# Changing a nanobody against a Paracoccus DUF2849 protein

The target is a DUF2849 domain-containing protein from an unclassified Paracoccus, and its sequence may cover just one domain.

Target: MARATHHIVTASDLRSGEVVYLTARNDWSVRMCDAQVMDAPDAAAASLAWAELQQADIVGPYLTSVQVQQGHAAPDHFREAFRATGPSNRFHGKQERA

Starting nanobody: QVQLVEYGGGSVQAGGYLRLSCVASGSSFSSYLMGWYRQAPGKERELVASILSPSNINYADSVKGRFTISRDNAKNTVYLQMNSLKPEDTAVYYCAAMDYSTLRWSYWGQGTQVTVSS

In silico complex, binder last:
């Protein structure tokens, strides 16, 4: 079985700092299940480049792997599951993220 | 693997124009998403324009209507036509290519200086 190739774009909202996800409507949602799932690498790359240009709205966009459950993005790793639970992510200790 | 070299930087007065080119060597140029970044002194590097295909081109708001990105896959070259240049456009301009195996901007040129004087 080929490895999961499902990607979404995630970032932080510039004003609130909340975790947000790029939707198919080219807007941002706090819910991972609203994220546009991309299976083709060129589509994923293009969406990331577009997100990087949205400097008035978001900070630090990146692609992350997801599972698809019932047609919606769902976390494929504990850190993304924790991050997806909303603004409970506080700066306690170091963050290892770039 | 791809190597990128930028050409066309220089000094111009405000209102002027420059055309940058980025020549790629290596295989598979036509399958890369290409971009132009810039970095002004004391600022973070920022994406200015990206091109996958003629129908998939995006620009930063600060350059829309003034800059045009294009590519010529036969020549393995991407271009940035910069019109109506402003002092705020002064920066080192970098060509970059996205590596589809990692989905990151993995390939970068050395950069070319653009200086716009008032």
């Amino acid at each position: 079985m080929a490895r999961a190739t499902h990607h979404i774009v995630t970032a932080s909202d510039l004003r609130s700092g909340e975790v947000v996800y790029l939707t198919a409507r080219n807007d941002w949602s706090v819910r991972m299940c609203d994220a546009q799932v991309m299976d083709a690498p060129d589509a994923a790359a293009a969406s990331l480049a577009w997100a990087e240009l949205q400097q008035a709205d978001i900070v630090g966009p990146y692609l992350t792997s997801v599972q698809v459950q019932q047609g919606h993005a769902a976390p494929d790793h504990f850190r993304e599951a924790f991050r997806a639970t909303g603004p409970s992510n506080r700066f306690h200790g170091k963050q290892e993220r770039a | 693997q791809v190597q990128l070299v930028e050409y066309g930087g220089g000094s111009v007065q405000a209102g002027g124009y420059l055309r940058l080119s980025c020549v790629a060597s290596g295989s598979s140029f036509s399958s890369y998403l290409m971009g132009w970044y810039r970095q002004a002194p004391g600022k973070e590097r920022e994406l200015v324009a990206s091109i996958l295909s003629p129908s998939n081109i995006n620009y930063a708001d600060s350059v829309k209507g003034r800059f045009t990105i294009s590519r010529d896959n036969a020549k393995n070259t991407v271009y940035l036509q910069m019109n109506s240049l402003k002092p705020e456009d002064t920066a080192v301009y970098y060509c970059a290519a996205m590596d589809y195996s990692t989905l990151r901007w993995s390939y970068w040129g050395q950069g070319t200086q653009v200086t716009v004087s008032s």

Residues are numbered sequentially along each chain, without an antibody numbering scheme. All structures and binding effects here come from computation, and none has been measured.

The site is mostly a helical stretch of the target, from Pro41 to Leu53, with strand residues His7 and Leu63 nearby. Alanines 44, 45, 46 and 49 form a low, nonpolar surface, flanked by acidic Asp42 and Glu52 and bulky Trp50. The nanobody's CDR3 covers the Pro41 end, while its framework Leu47 rests on the target's Ala49 and Leu53. Its Tyr37 and Trp105 both hydrogen-bond to Glu52.

Each mutant is compared with the parent sequence, meaning the best design up to that point.

## Leu52→Ile, Asn56→Tyr and Leu103→Ile

Together, these changes are predicted to be strongly deleterious. In the parent's CDR2, Leu52 lies against the target's Asp42 and Asn56 grazes Ala46, while CDR3's Leu103 meets His7, Pro41, Ala44 and Leu63. The mutant has no reliable modelled placement, and the loss cannot be assigned to any one change.

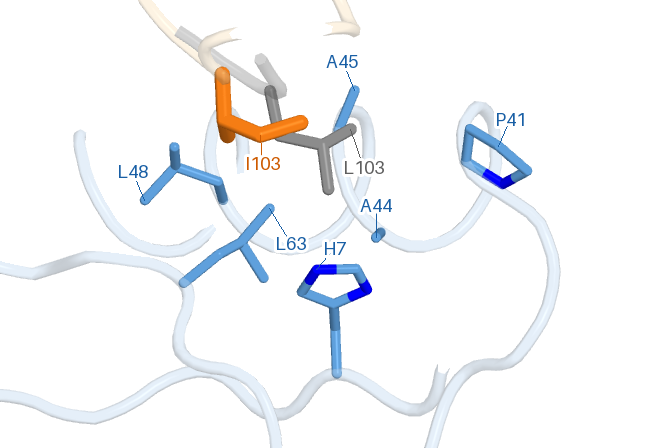
Leu103→Ile near the target's His7, Pro41, Ala44 and Leu63, with the old side chain gray, the new one orange and target residues blue. Only one of the repeated predictions is pictured each time, with dashes for its possible hydrogen bonds; only those that persist from model to model count as bonds in the text.

## Asn58→Phe

Predicted binding is sharply reduced. The small, polar Asn58 of CDR2 sits against the target's Trp50. A phenyl ring could in principle stack there, but no convincing complex emerges, which suggests there is too little room.

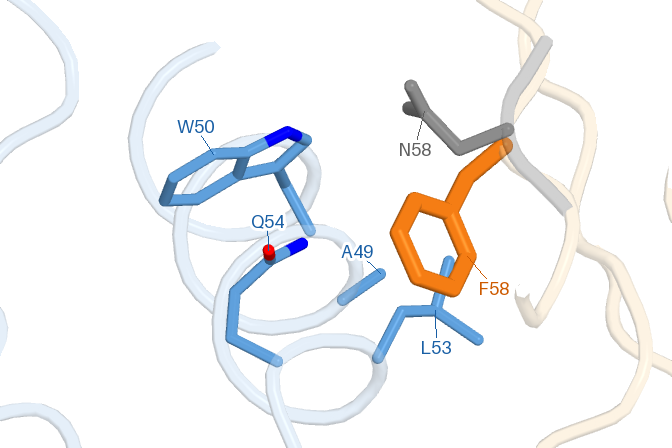
Asn58→Phe, overlaid on the parent's pose, near the target's Trp50 and Leu53.

## Tyr100→Lys

This change is predicted to be harmful. In CDR3, Tyr100 covers the target's Pro41, Asp42 and Ala45. Lysine could pair with the aspartate, but it gives up the flat ring that probably suits proline and alanine, and the mutant's position on the target is uncertain.

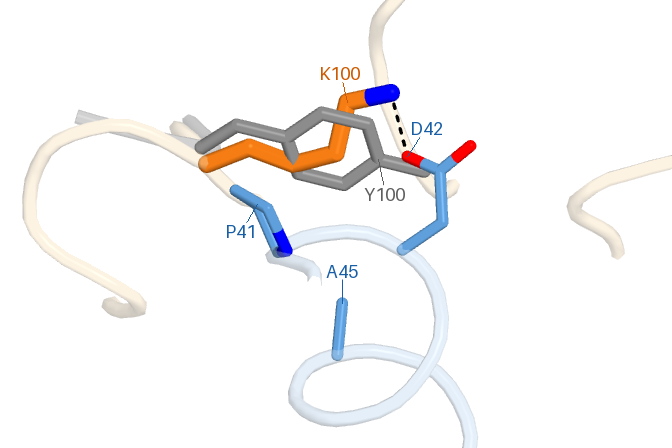
Tyr100→Lys beside the target's Pro41, Asp42 and Ala45.

## Tyr100→Arg

The predicted effect is strongly negative. Arginine also offers a positive charge to the target's Asp42, and again no dependable binding pose results. Both mutants suggest that the tyrosine's packing is worth more than a possible salt bridge.

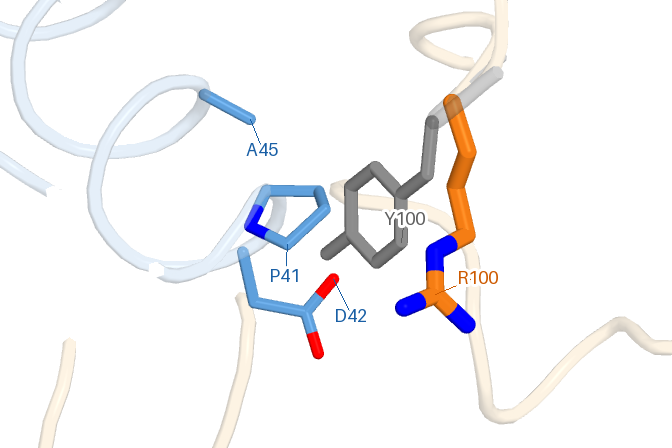
Tyr100→Arg beside the target's Pro41, Asp42 and Ala45.

## Ser50→Ile, Leu52→Glu and Trp105→Tyr

This trio is expected to reduce affinity greatly. Originally, Ser50 in CDR2 brushes the target's Ala49, Leu52 contacts Asp42, and Trp105 bonds to Glu52. An acid next to Asp42 or a disrupted hydrogen bond could each be costly, but the mutant's structure is too uncertain to say.

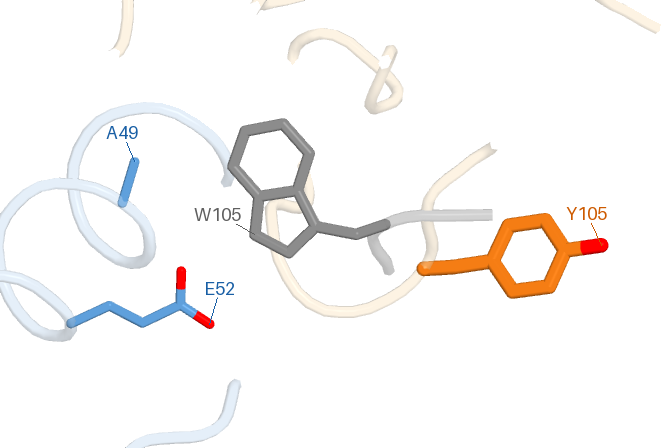
Trp105→Tyr, superimposed on the parent's pose, with the target's Ala49 and Glu52.

## Asn58→Leu

Leucine here is predicted to be deleterious. It is close to asparagine in size but wholly nonpolar, and the contact with the target's Trp50 gives way to an unresolved arrangement. Extra hydrophobicity does not appear to be what this position needs.

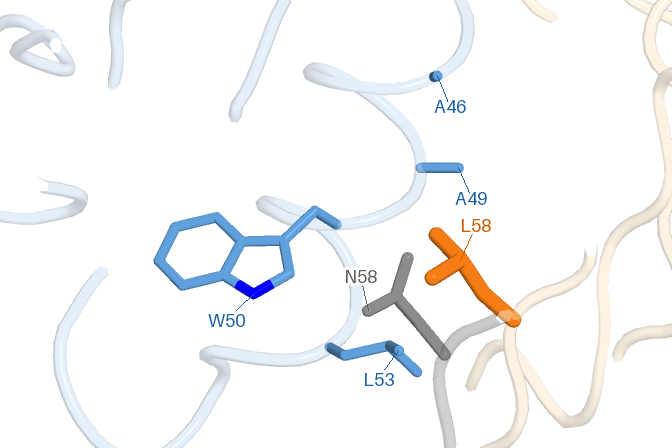
Asn58→Leu near the target's Ala46, Ala49, Trp50 and Leu53.

## Leu33→Arg, Asn58→Tyr and Leu103→Phe

Predicted binding falls steeply. The parent's Leu33, in CDR1, rests on the target's Ala45, with Asn58 on Trp50 and Leu103 in the patch around Pro41. The mutant cannot be placed with confidence. Burying a charge against alanine and crowding Trp50 are both plausible causes, and the phenylalanine's own effect is unknown.

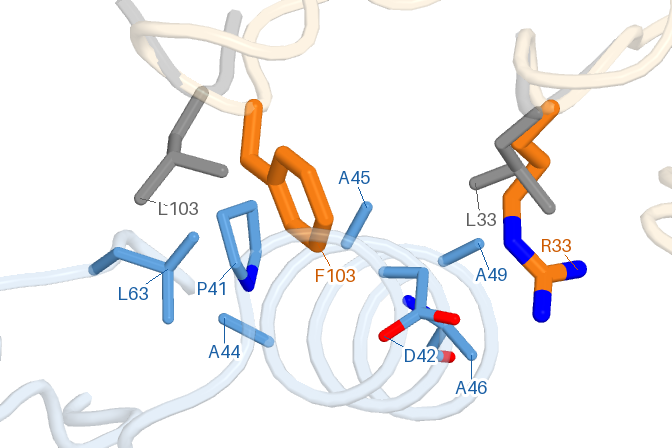
Leu103→Phe and Leu33→Arg, laid onto the parent's pose, near the target's Pro41, Ala44, Ala45 and Leu63.

## Leu33→Thr

On its own, this change is predicted to be very harmful, leaving no trustworthy pose. Threonine is shorter and more polar than leucine. Because the target's Ala45 offers only a methyl group, the binder probably has to supply the nonpolar reach.

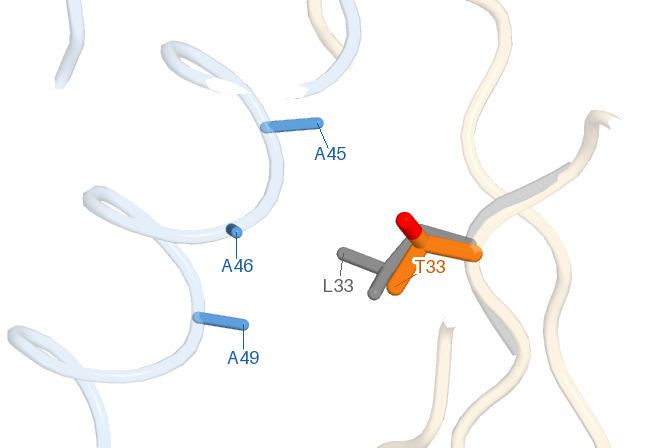
Leu33→Thr, overlaid on the parent's pose, facing the target's Ala45, Ala46 and Ala49.

## Met98→Leu

The predicted effect is negative. Met98 in CDR3 also leans on the target's Ala45, and the leucine mutant has no well-defined placement. Both side chains are hydrophobic, so shape may matter: flexible, unbranched methionine could fit where leucine does not.

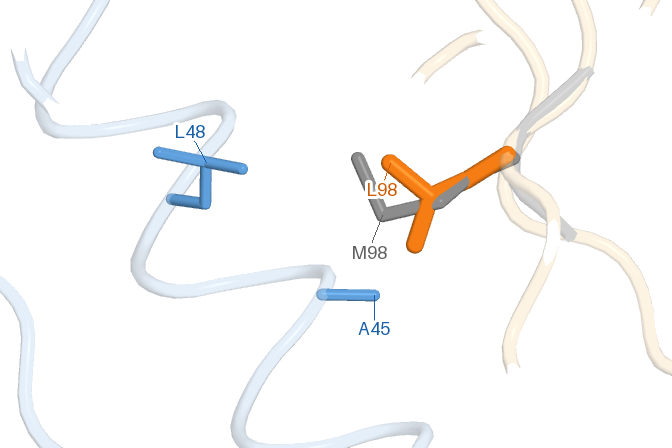
Met98→Leu next to the target's Ala45 and Leu48.

## Ser106→Thr

This change is predicted to be neutral. Neither residue at this CDR3 position keeps a lasting contact with the target, so the added methyl has little to act on. The starting design remains the parent sequence.

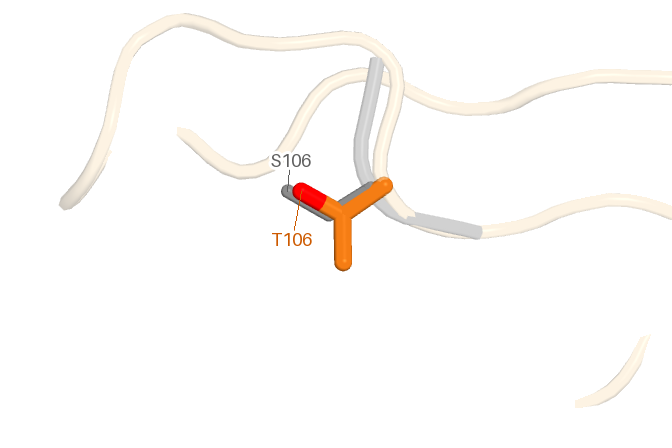
Ser106→Thr, with no target residue close enough to be drawn.

## Leu103→Tyr

Tyrosine is expected to enhance affinity greatly. It keeps leucine's contacts with the target's Pro41, Ala44 and Leu63 and extends to Ala45, although His7 drops out of this model's contacts. A broad ring probably covers this shallow, nonpolar patch more fully. The mutant becomes the parent sequence.

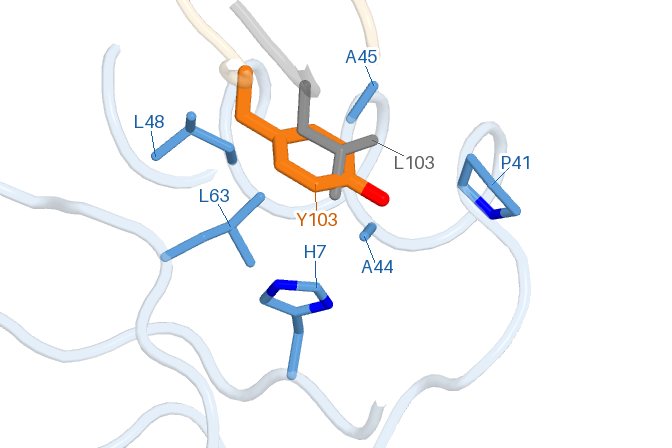
Leu103→Tyr among the target's His7, Pro41, Ala44, Ala45 and Leu63.

## Leu52→Ile

Predicted binding is reduced. Isoleucine retains the contact with the target's Asp42 and adds Ala46, so the contacts do not explain the loss. Branching close to the backbone may suit CDR2 less well, and leucine stays.

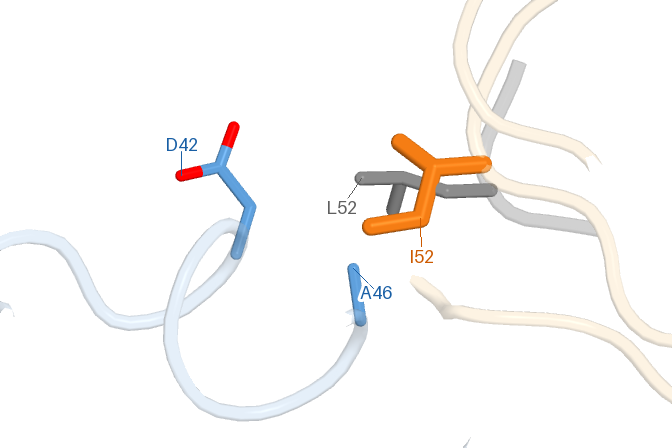
Leu52→Ile beside the target's Asp42 and Ala46.

## Asn58→Ser

This change is predicted to be beneficial. Where asparagine presses on the target's Trp50, serine only skims Trp50 and Leu53. Given the losses with phenylalanine and leucine, a small polar residue may let the surrounding interface settle more comfortably. Ser58 joins Tyr103 in the parent sequence.

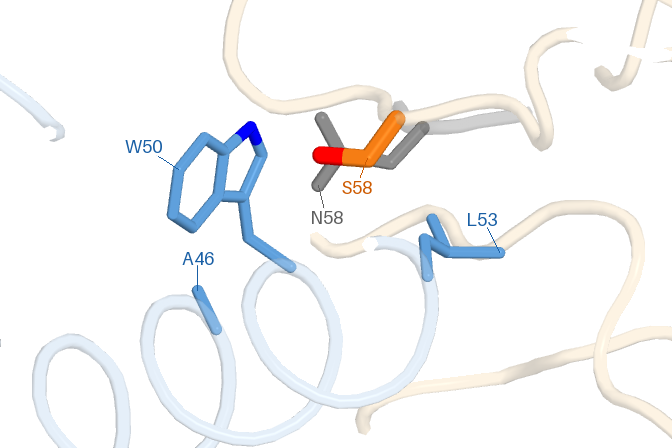
Asn58→Ser near the target's Ala46, Trp50 and Leu53.

## Tyr59→Phe

Predicted binding is essentially unchanged. Either ring at this CDR2 position makes only glancing contact with the target's Leu53, so the hydroxyl seems dispensable. The parent sequence keeps Tyr59.

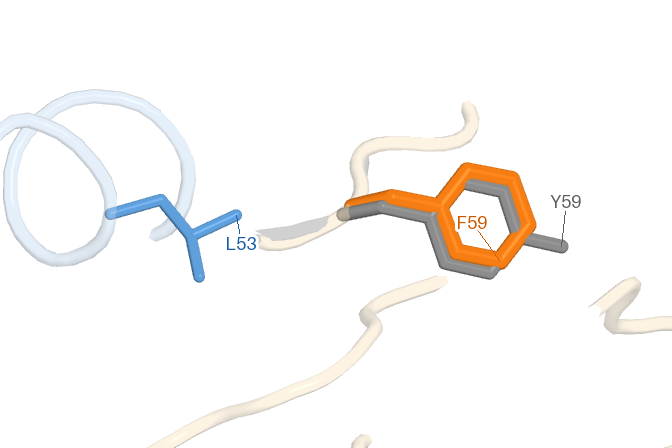
Tyr59→Phe near the target's Leu53.

## Ser58→Tyr, Tyr100→Phe and Tyr103→Ser

The combination is predicted to be highly deleterious, and no credible complex forms in the model. It returns bulk to the space by the target's Trp50, removes a hydroxyl near Asp42, and strips away the ring covering Pro41, Ala44 and Leu63. Earlier mutants make positions 58 and 103 the likelier causes, though none is isolated here.

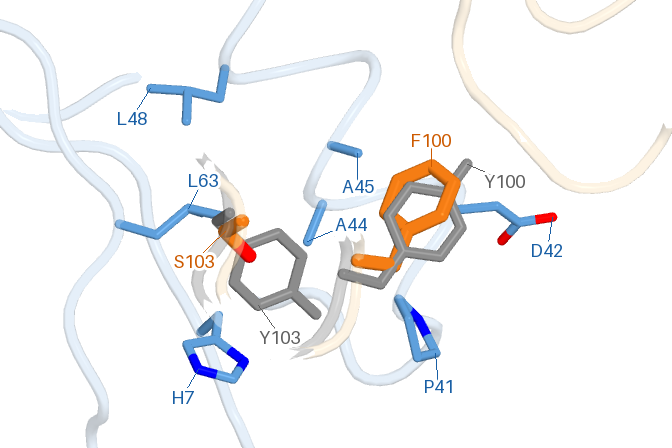
Tyr103→Ser and Tyr100→Phe, superimposed on the parent's pose, with the target's Pro41, Asp42, Ala44, Ala45 and Leu63.

## Leu33→Arg, Leu52→Asn and Tyr103→His

These changes have a large negative predicted effect. All three put more polar side chains into packing roles: position 33 on the target's Ala45, 52 on Asp42, and 103 around Pro41. Lost hydrophobic coverage is a reasonable guess, but without a reliable pose their contributions stay unclear.

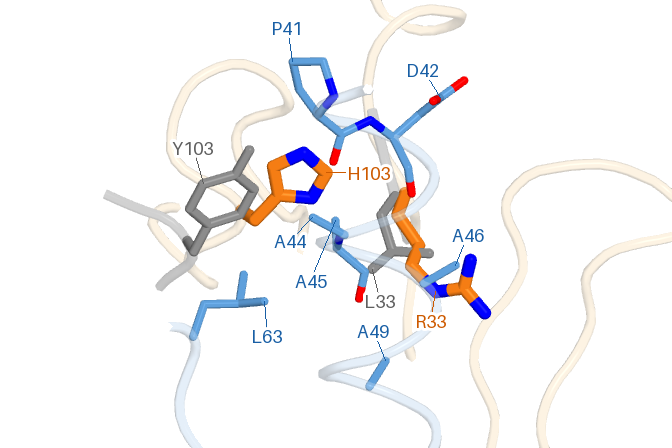
Tyr103→His and Leu33→Arg, laid onto the parent's pose, near the target's Pro41, Ala44, Ala45 and Leu63.

## Ser50→Tyr, Asn56→Ser and Tyr59→Phe

This set is predicted to be helpful. Ser50 hardly reaches the target's Ala49, whereas Tyr50 lies across Ala49, Trp50 and Leu53. Positions 56 and 59 keep their faint contacts with Ala46 and Leu53, respectively. The new packing is the likeliest explanation, especially as Tyr59→Phe alone is predicted to be harmless, but Tyr50 is never tested separately. All three changes are carried forward.

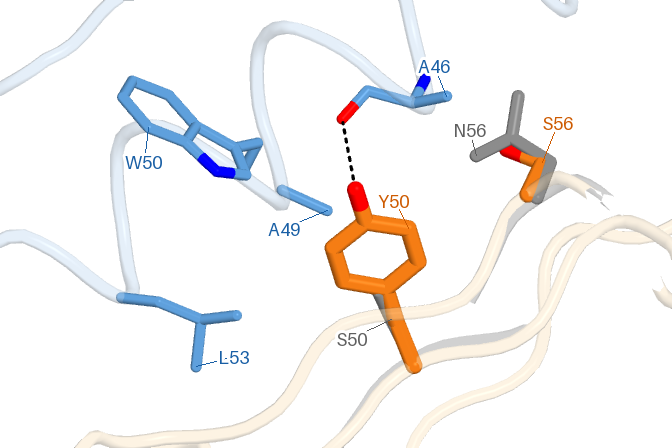
Ser50→Tyr and Asn56→Ser near the target's Ala46, Ala49, Trp50 and Leu53.

## The resulting design

The best design overall carries Ser50→Tyr, Asn56→Ser, Asn58→Ser, Tyr59→Phe and Leu103→Tyr. Its interface is modelled with confidence, and its predicted binding is much better than that of the starting nanobody.

Final nanobody: QVQLVEYGGGSVQAGGYLRLSCVASGSSFSSYLMGWYRQAPGKERELVAYILSPSSISFADSVKGRFTISRDNAKNTVYLQMNSLKPEDTAVYYCAAMDYSTYRWSYWGQGTQVTVSS

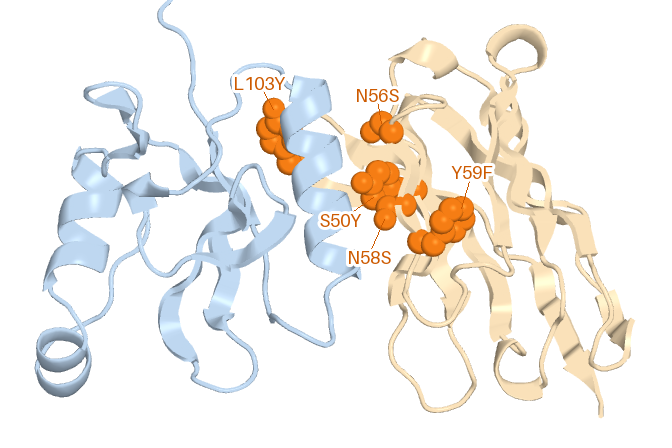
The final complex, with the target pale blue, the binder pale orange and side chains that differ from the start shown as orange spheres.

## What this target wants from a binder

The predictions favor broad, largely nonpolar coverage of the alanine-rich helix. At the Pro41 end, that means tyrosines at binder positions 100 and 103, with Tyr103 giving the largest predicted gain from a single change. Leu33 and Met98 supply hydrophobic reach to the target's Ala45, and leucine is preferred to isoleucine at 52, beside Asp42.

Farther along, the best model places the binder's Leu47 and Tyr50 over the target's Ala49 and Leu53, with small, polar Ser58 next to Trp50. The binder's Tyr37 and Trp105 retain their hydrogen bonds to Glu52, though neither is tested alone. Positions 59 and 106 tolerate conservative changes.

The predictions argue against large or hydrophobic residues at 58, a positive charge in place of the ring at 100, and a short polar side chain at 33. Even similar hydrophobic residues are predicted to lose affinity at 52 and 98, so shape deserves as much attention as chemistry.